# Reading a minibinder's interface through its mutations

The target is a bacterial nucleotidyltransferase family protein.

Target sequence: MVTIREIEEKIKKNLPAIKNQFKVIEMGIFGSVVRNEQTRKSDIDILVVLEDEHNDLFNFIRLKNYLEDLFHKKVDLVMKEGIKPRIKDKILKEVQYV

Starting binder, the first baseline: MNKTEKELVEEYADRLFDVATGKNGELGKPAEAPQMTSKQKDQFADIYREFVEKIAPVFGEESIKKLAAKYYEKKREFLQ

In silico complex, binder last:
């Protein structure tokens, strides 16, 4: 079972490369792993902001694949700008930025 | 001979771009990540994975960079 500490350590270790390669402005962790409610089958929920010129589908899918390889787990990658209004406050209250 | 690297890169970039613009350009511009539907994300990911799994091993990892360059070329031309 993956922990928030393990996820944070892997992201921090690779953060300069992630920001440079995928033009990431912000990255945060949310969802069950932050609440310590994750199971072995839980996805890792990641929140991102990408630079405007690179917030397209191509860069998004490439980043998702990279993170899945990094964590060896399925990643639910969510754009901060794309959060549905009804759930935005809930997500932003729990997110832990890296 | 079968298709060249250049032809395959062009073909896959077109397929990816069609997904981003709503297949025949119905959206009028390529969807940005915040506005894309789950269907677009799934279709895009499947095409990209097909390239990475079937095409990139044949021509080398550099072909993925060529695909990216072609995709962004199409995006820039479309948005002009």
């Amino acid at each position: 079972m993956v922990t928030i500490r393990e996820i944070e350590e892997k992201i921090k270790k690779n953060l300069p490369a992630i920001k440079n390669q995928f033009k990431v402005i912000e990255m945060g962790i949310f969802g069950s792993v932050v609440r310590n409610e994750q199971t072995r089958k839980s996805d890792i929920d990641i929140l991102v902001v990408l630079e405007d010129e690179h917030n397209d589908l191509f860069n998004f899918i490439r980043l998702k694949n990279y993170l899945e390889d990094l964590f060896h787990k399925k990643v639910d990658l969510v754009m901060k700008e794309g959060i549905k209004p009804r759930i935005k406050d809930k997500i932003l209250k729990e997110v832990q930025y890296v | 001979m079968n298709k060249t690297e250049k032809e395959l890169v062009e073909e896959y970039a077109d397929r990816l771009f069609d997904v981003a613009t709503g297949k025949n350009g119905e959206l009028g511009k390529p969807a940005e990540a915040p506005q894309m539907t789950s269907k677009q994300k799934d279709q895009f990911a499947d095409i990209y994975r097909e390239f990475v799994e079937k095409i990139a091993p044949v021509f080398g990892e550099e072909s993925i960079k060529k695909l990216a360059a072609k995709y962004y070329e199409k995006k820039r031309e479309f948005l002009q």

Every structure and outcome here is a computed prediction, and none has been measured.

## The hydrophobic patch around target F58

What does A33G+F44D do to the starting binder?

Result: Predicted affinity decreases sharply, and the binder cannot be placed reliably. In the baseline, F44 rests against target L57, F58 and I61, while loop residue A33 touches target F60 and M79. Aspartate among those greasy side chains is probably costly, though glycine may also loosen the loop.

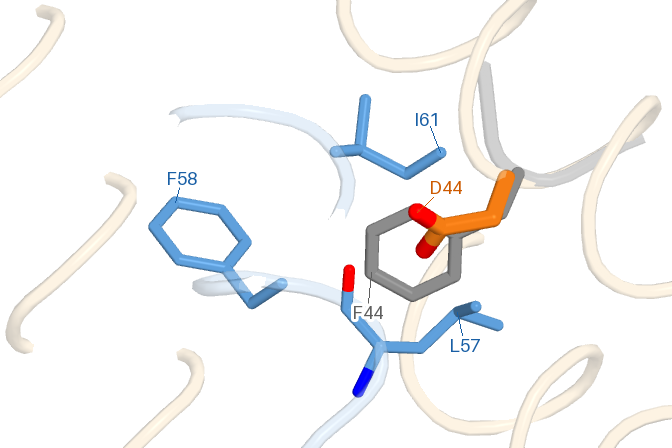
F44D is overlaid on the baseline pose, with the old side chain gray, the new one orange and target L57, F58 and I61 blue. Here and below, any dashes link polar atoms that lie close in one sampled model; some don't hold up in repeat predictions, and the text doesn't count them.

How about A45I+Y71E, in the binder's third and fourth helices?

Result: The variant is predicted to bind much worse, with no dependable pose. Binder A45 normally meets target I61, and binder Y71 lies against target F58. Branched isoleucine may crowd the first site, while glutamate replaces an aromatic contact with a charge.

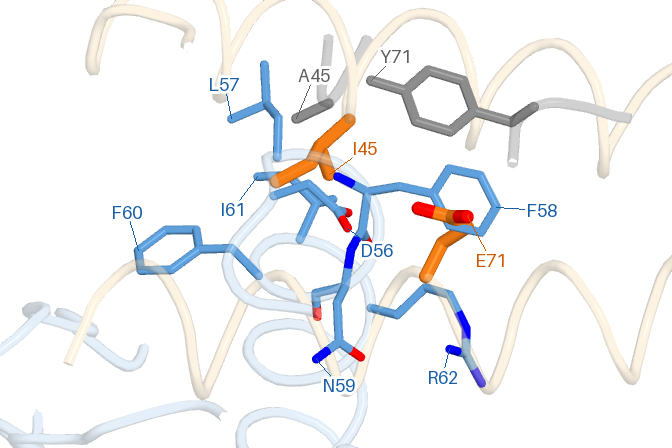
A45I+Y71E is overlaid on the baseline pose beside target residues D56 through R62.

What happens with M36S+Y48I?

Result: This is a large predicted loss, and the binding geometry becomes uncertain. The baseline's M36 covers target L57 and F60, and its Y48 spans target F58, I61 and R62. The shorter replacements probably leave some of that surface uncovered.

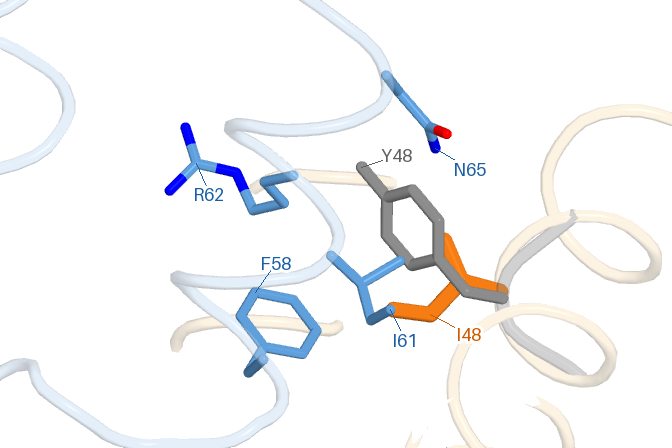
Y48I is superimposed on the baseline pose near target F58, I61, R62 and N65.

Where does F44R+Y71F land?

Result: It comes out far behind in the prediction, without a trustworthy pose. Arginine brings a charge to the hydrophobic site of binder F44, a plausible cause. Y71F keeps its ring, but the missing hydroxyl could matter too.

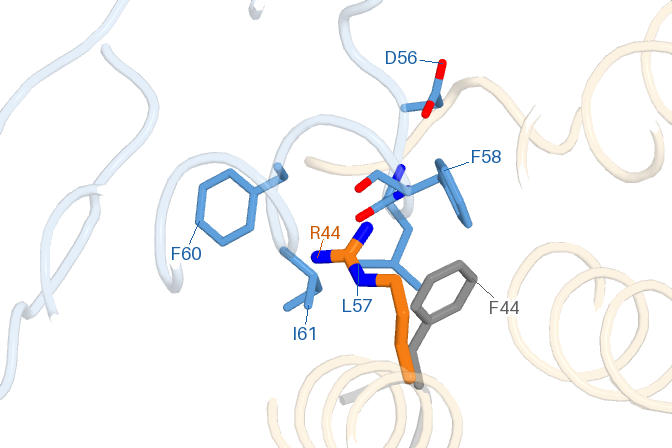
F44R is laid onto the baseline pose among target D56, L57, F58, F60 and I61.

What would you expect from V19E+Y71D?

Result: Predicted affinity is much lower, and no clear binding mode emerges. Binder V19, in the first helix, has no lasting target contact, so any effect there may act through the fold. Y71D removes a ring from target F58 and may put an acid close to target D56.

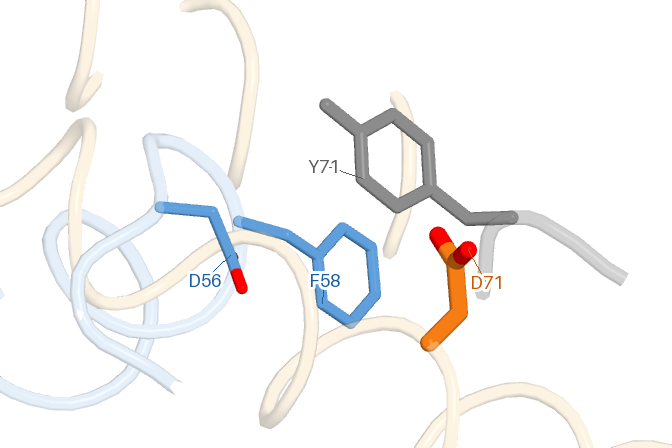
Y71D is overlaid on the baseline pose beside target D56 and F58.

How does A45E+Y48F fare?

Result: Predicted affinity decreases, and the pose is too uncertain to read. Glutamate may be a poor neighbor for target I61, while phenylalanine gives up the hydrogen-bonding tip of binder Y48. Either could contribute, and the starting design remains the baseline.

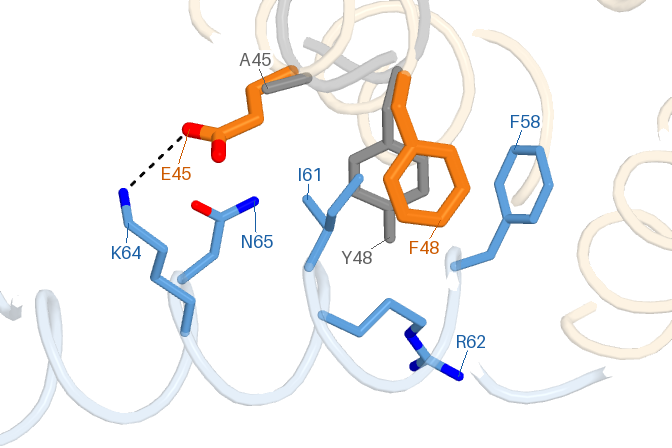
A45E+Y48F appears with target F58, I61, R62, K64 and N65.

## The binder's loop and the helices facing target F58 to N65

What follows from E32S+Y48R?

Result: Predicted affinity increases greatly, and both mutations enter the baseline. Binder R48 gives up target F58 but keeps I61 and R62, despite the latter's like charge, and hydrogen-bonds to target N65. E32S removes an acid that grazes target N55 and D56, perhaps easing repulsion. Elsewhere, binder S38 gains a hydrogen bond to target D76. Neither mutation can be credited alone.

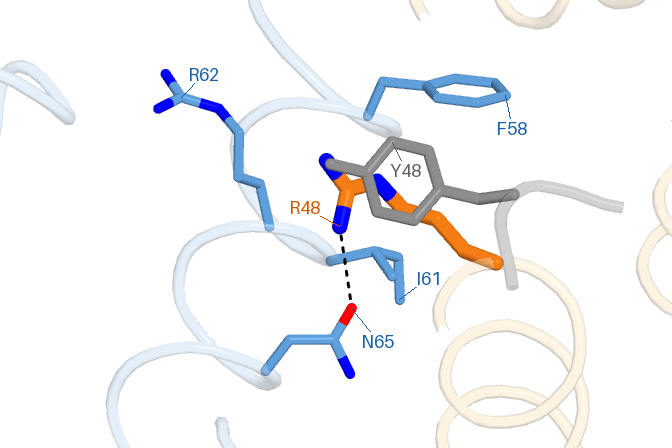
Y48R is shown against target F58, I61, R62 and N65.

On this baseline, what does A31V+Y71H do?

Result: The variant is predicted to bind far worse, and its placement is unreliable. Binder A31 only brushes target L57, whereas binder Y71 lies against target L57 and F58. A smaller, more polar histidine may cover them poorly, and valine may crowd the loop.

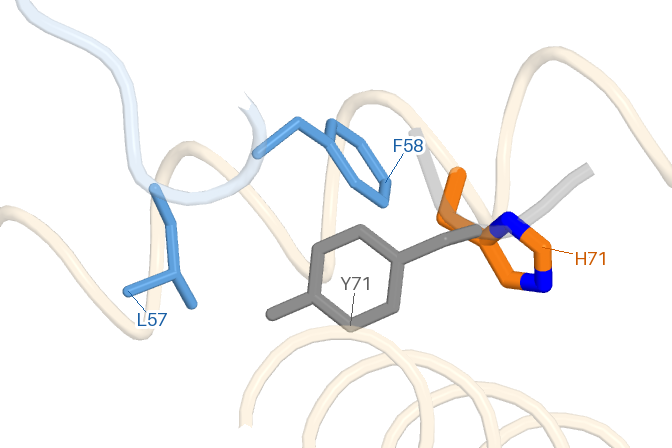
Y71H is shown beside target L57 and F58.

What about R48Y+A68P?

Result: It comes out ahead in the prediction and becomes the baseline. The restored binder Y48 regains target F58 and removes the positive charge beside target R62. Binder P68 touches target F58, as alanine does. Nearby, binder A45 recovers target I61, and binder R49 hydrogen-bonds to target N65. Fuller packing is a plausible reason, though the two mutations' shares are unknown.

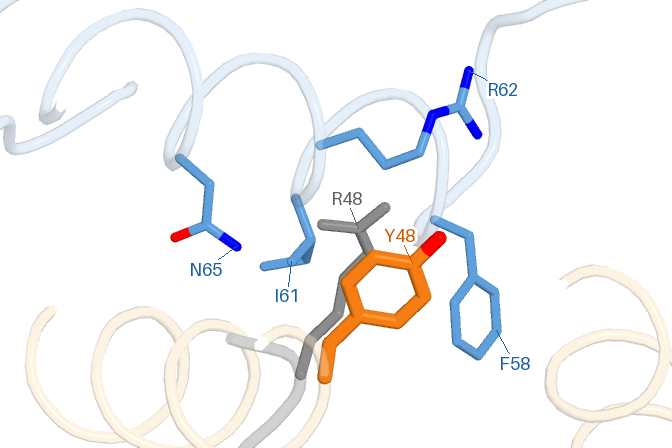
R48Y appears with target F58, I61, R62 and N65.

## The polar rim and the packing beside it

How does the third helix respond to D42E+A45L?

Result: Predicted affinity is lower. Binder D42 forms a salt bridge with target K64, which the longer E42 only skims. Binder L45 still touches target I61 and K64, but lacks alanine's backbone hydrogen bond to target N65. The extra bulk may upset the spacing of these polar pairs.

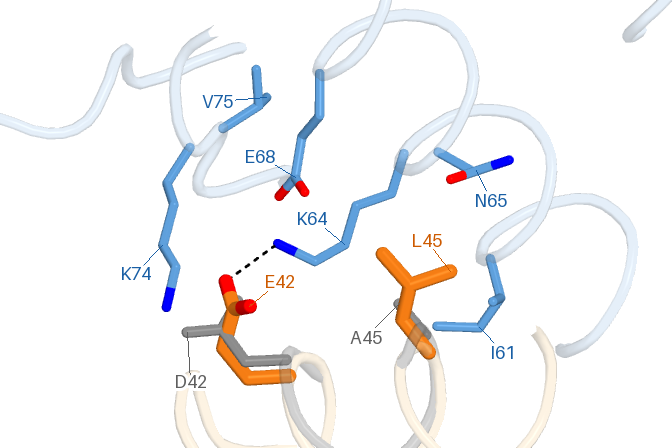
D42E+A45L is drawn with target I61, K64, N65, E68, K74 and V75.

What is the effect of K41A+P68K?

Result: Predicted affinity is about unchanged, so the baseline stays. Binder K41 touches target F60, forms a salt bridge with target D76 and hydrogen-bonds to the target L77 backbone. Alanine loses these, keeping only a contact with target K64, while binder K68 still meets target F58. The contacts do not explain why so little changes.

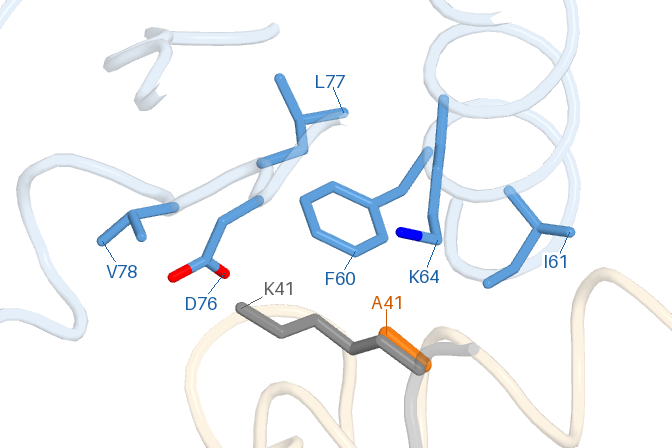
K41A is shown near target F60, I61, K64, D76, L77 and V78.

Which way does A33L+R49Q move the prediction?

Result: It is a predicted loss. Binder L33 keeps alanine's contacts with target L57, F60 and M79, but neighboring P34 leaves target M79 and E81. Glutamine at binder position 49 loses the hydrogen bond to target N65 and the salt bridge with target D69. Either a shifted loop or a weaker rim could be responsible.

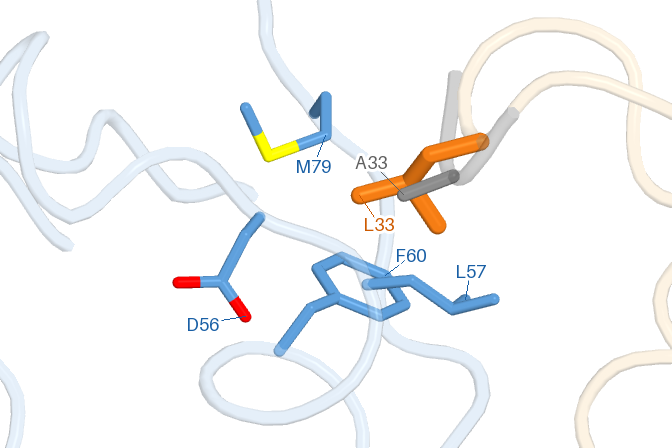
A33L appears among target D56, L57, F60 and M79.

What do you make of A31L+F44E?

Result: Predicted affinity decreases steeply. Binder E44 keeps target L57 but loses target F58 and I61, and binder L31 finds no stable partner. As with aspartate and arginine, a charged side chain seems a poor substitute for the ring of binder F44.

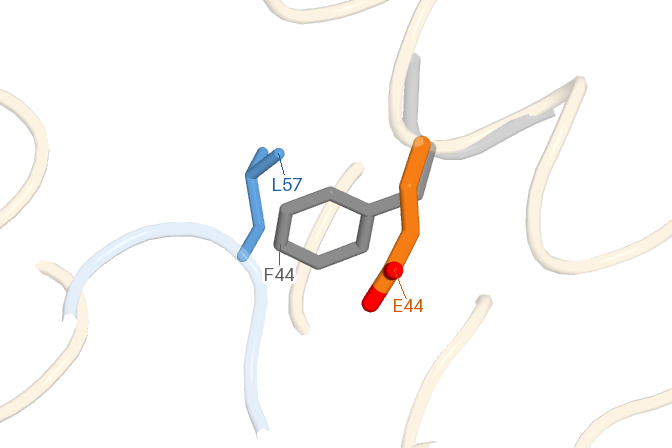
F44E is shown beside target L57, with the baseline binder laid onto the variant's pose.

How does L67I+P68T, in the fourth helix, compare?

Result: The prediction is roughly level, and neither mutation is kept. Binder position 67 makes no steady target contact with either side chain, and binder T68 touches target F58 as proline does. Together with the lysine variant, this suggests that position 68 tolerates varied chemistry.

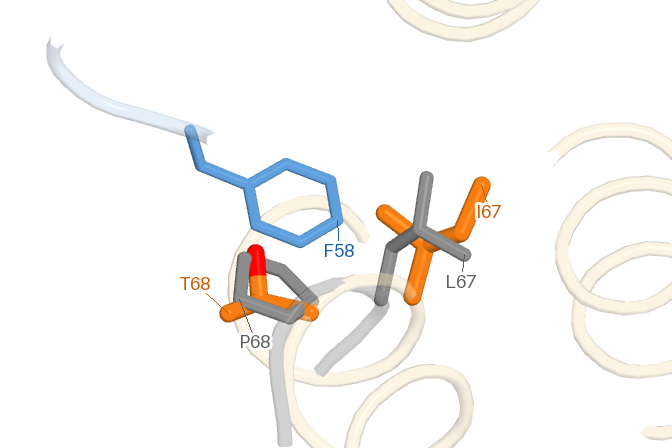
L67I+P68T is drawn with target F58.

What happens with D42N+Y48N?

Result: The variant comes out far behind in the prediction. Binder N42 trades the salt bridge with target K64 for a hydrogen bond. Binder N48 only grazes target F58, I61 and N65, and binder A45 and R49 lose their hydrogen bonds to that N65. Asparagine is probably too short to fill a site that tyrosine and arginine both reach across, though the lost charge may contribute.

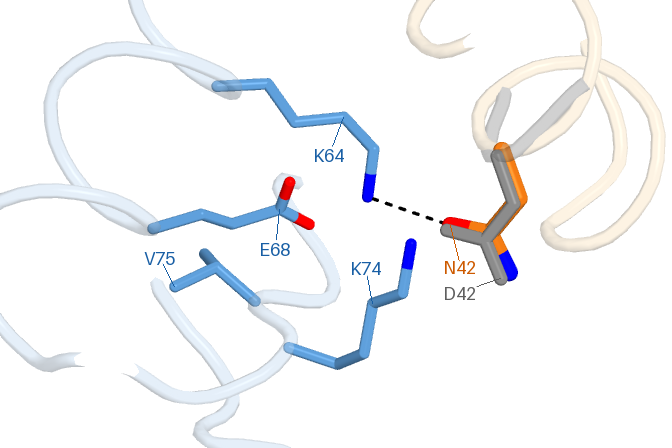
D42N is shown near target K64, E68, K74 and V75.

And P34A+L67W?

Result: Predicted affinity is far lower. Binder A34 retains target M79 but loses target E81, and binder A33 slips off that M79. Binder W67 makes no lasting target contact. These modest changes hardly explain the size of the effect, so a floppier loop or a fold strained by tryptophan may be involved.

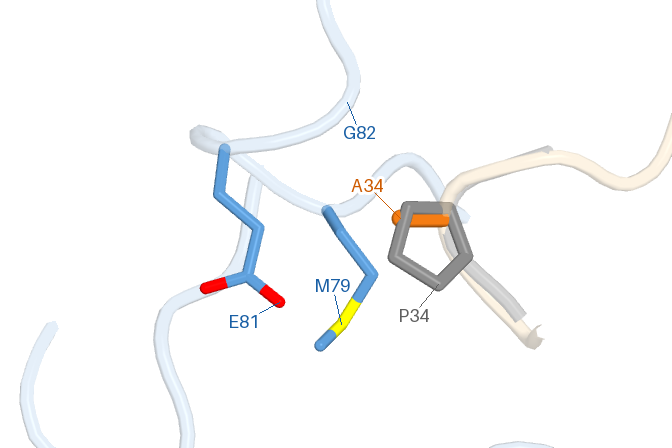
P34A appears beside target M79, E81 and G82.

Where does M36F+D42E leave the binder?

Result: It is predicted to bind worse. Binder F36 touches target L57, as methionine does, while binder A33 loses target M79. Binder E42 again misses the salt bridge with target K64, and here approaches the like charge of target D43. That may account for the loss, although M36F cannot be excluded.

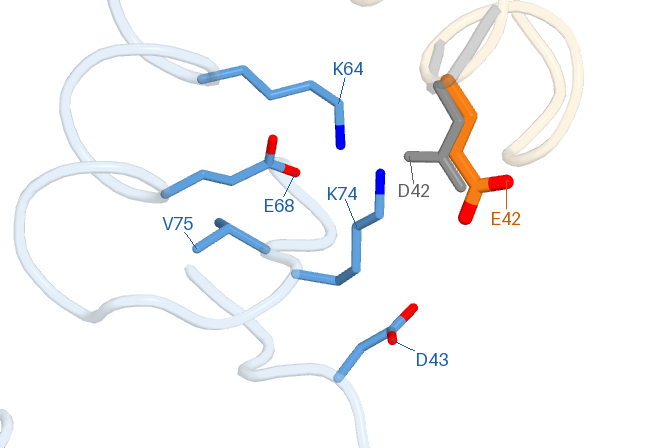
D42E is drawn with target D43, K64, E68, K74 and V75.

## The whole interface

The best design overall is the start plus E32S+A68P, with position 48 back at tyrosine. It is predicted to bind far better than the start.

Final binder: MNKTEKELVEEYADRLFDVATGKNGELGKPASAPQMTSKQKDQFADIYREFVEKIAPVFGEESIKKLPAKYYEKKREFLQ

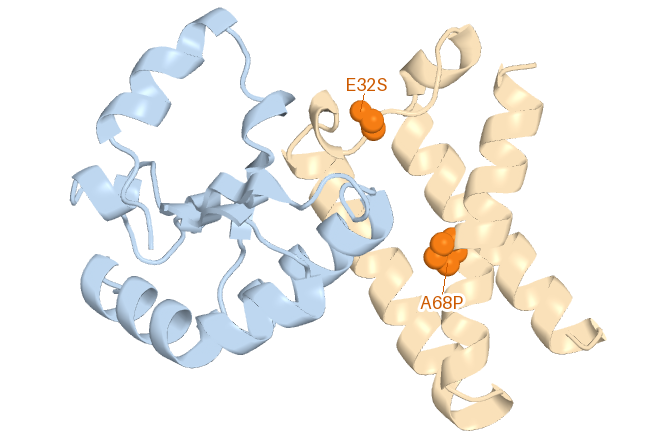
The final complex shows the target in pale blue and the binder in pale orange, with the E32S and A68P side chains as orange spheres.

What does this target want from a binder? The mutations come in pairs, so each position's role is an inference. The predictions favor hydrophobic cover for target L57, F58 and I61, supplied chiefly by binder F44, Y48 and Y71, with binder L16 and Y72 also against target F58. Position 48 can also take arginine, which shares tyrosine's reach and hydrogen-bonding ability.

In the binder's loop, they favor compact A33 and P34 against target M79, M36 against target L57, and possibly a neutral residue at 32. At the rim, they favor a small A45 and matched charges: binder D42 with target K64, and binder R49 with target D69. Binder positions 41 and 68 appear more forgiving.

The changes to avoid, by these predictions, are charges at binder positions 44 and 71, short side chains at 48, extra bulk at 45, and lengthening or neutralizing D42.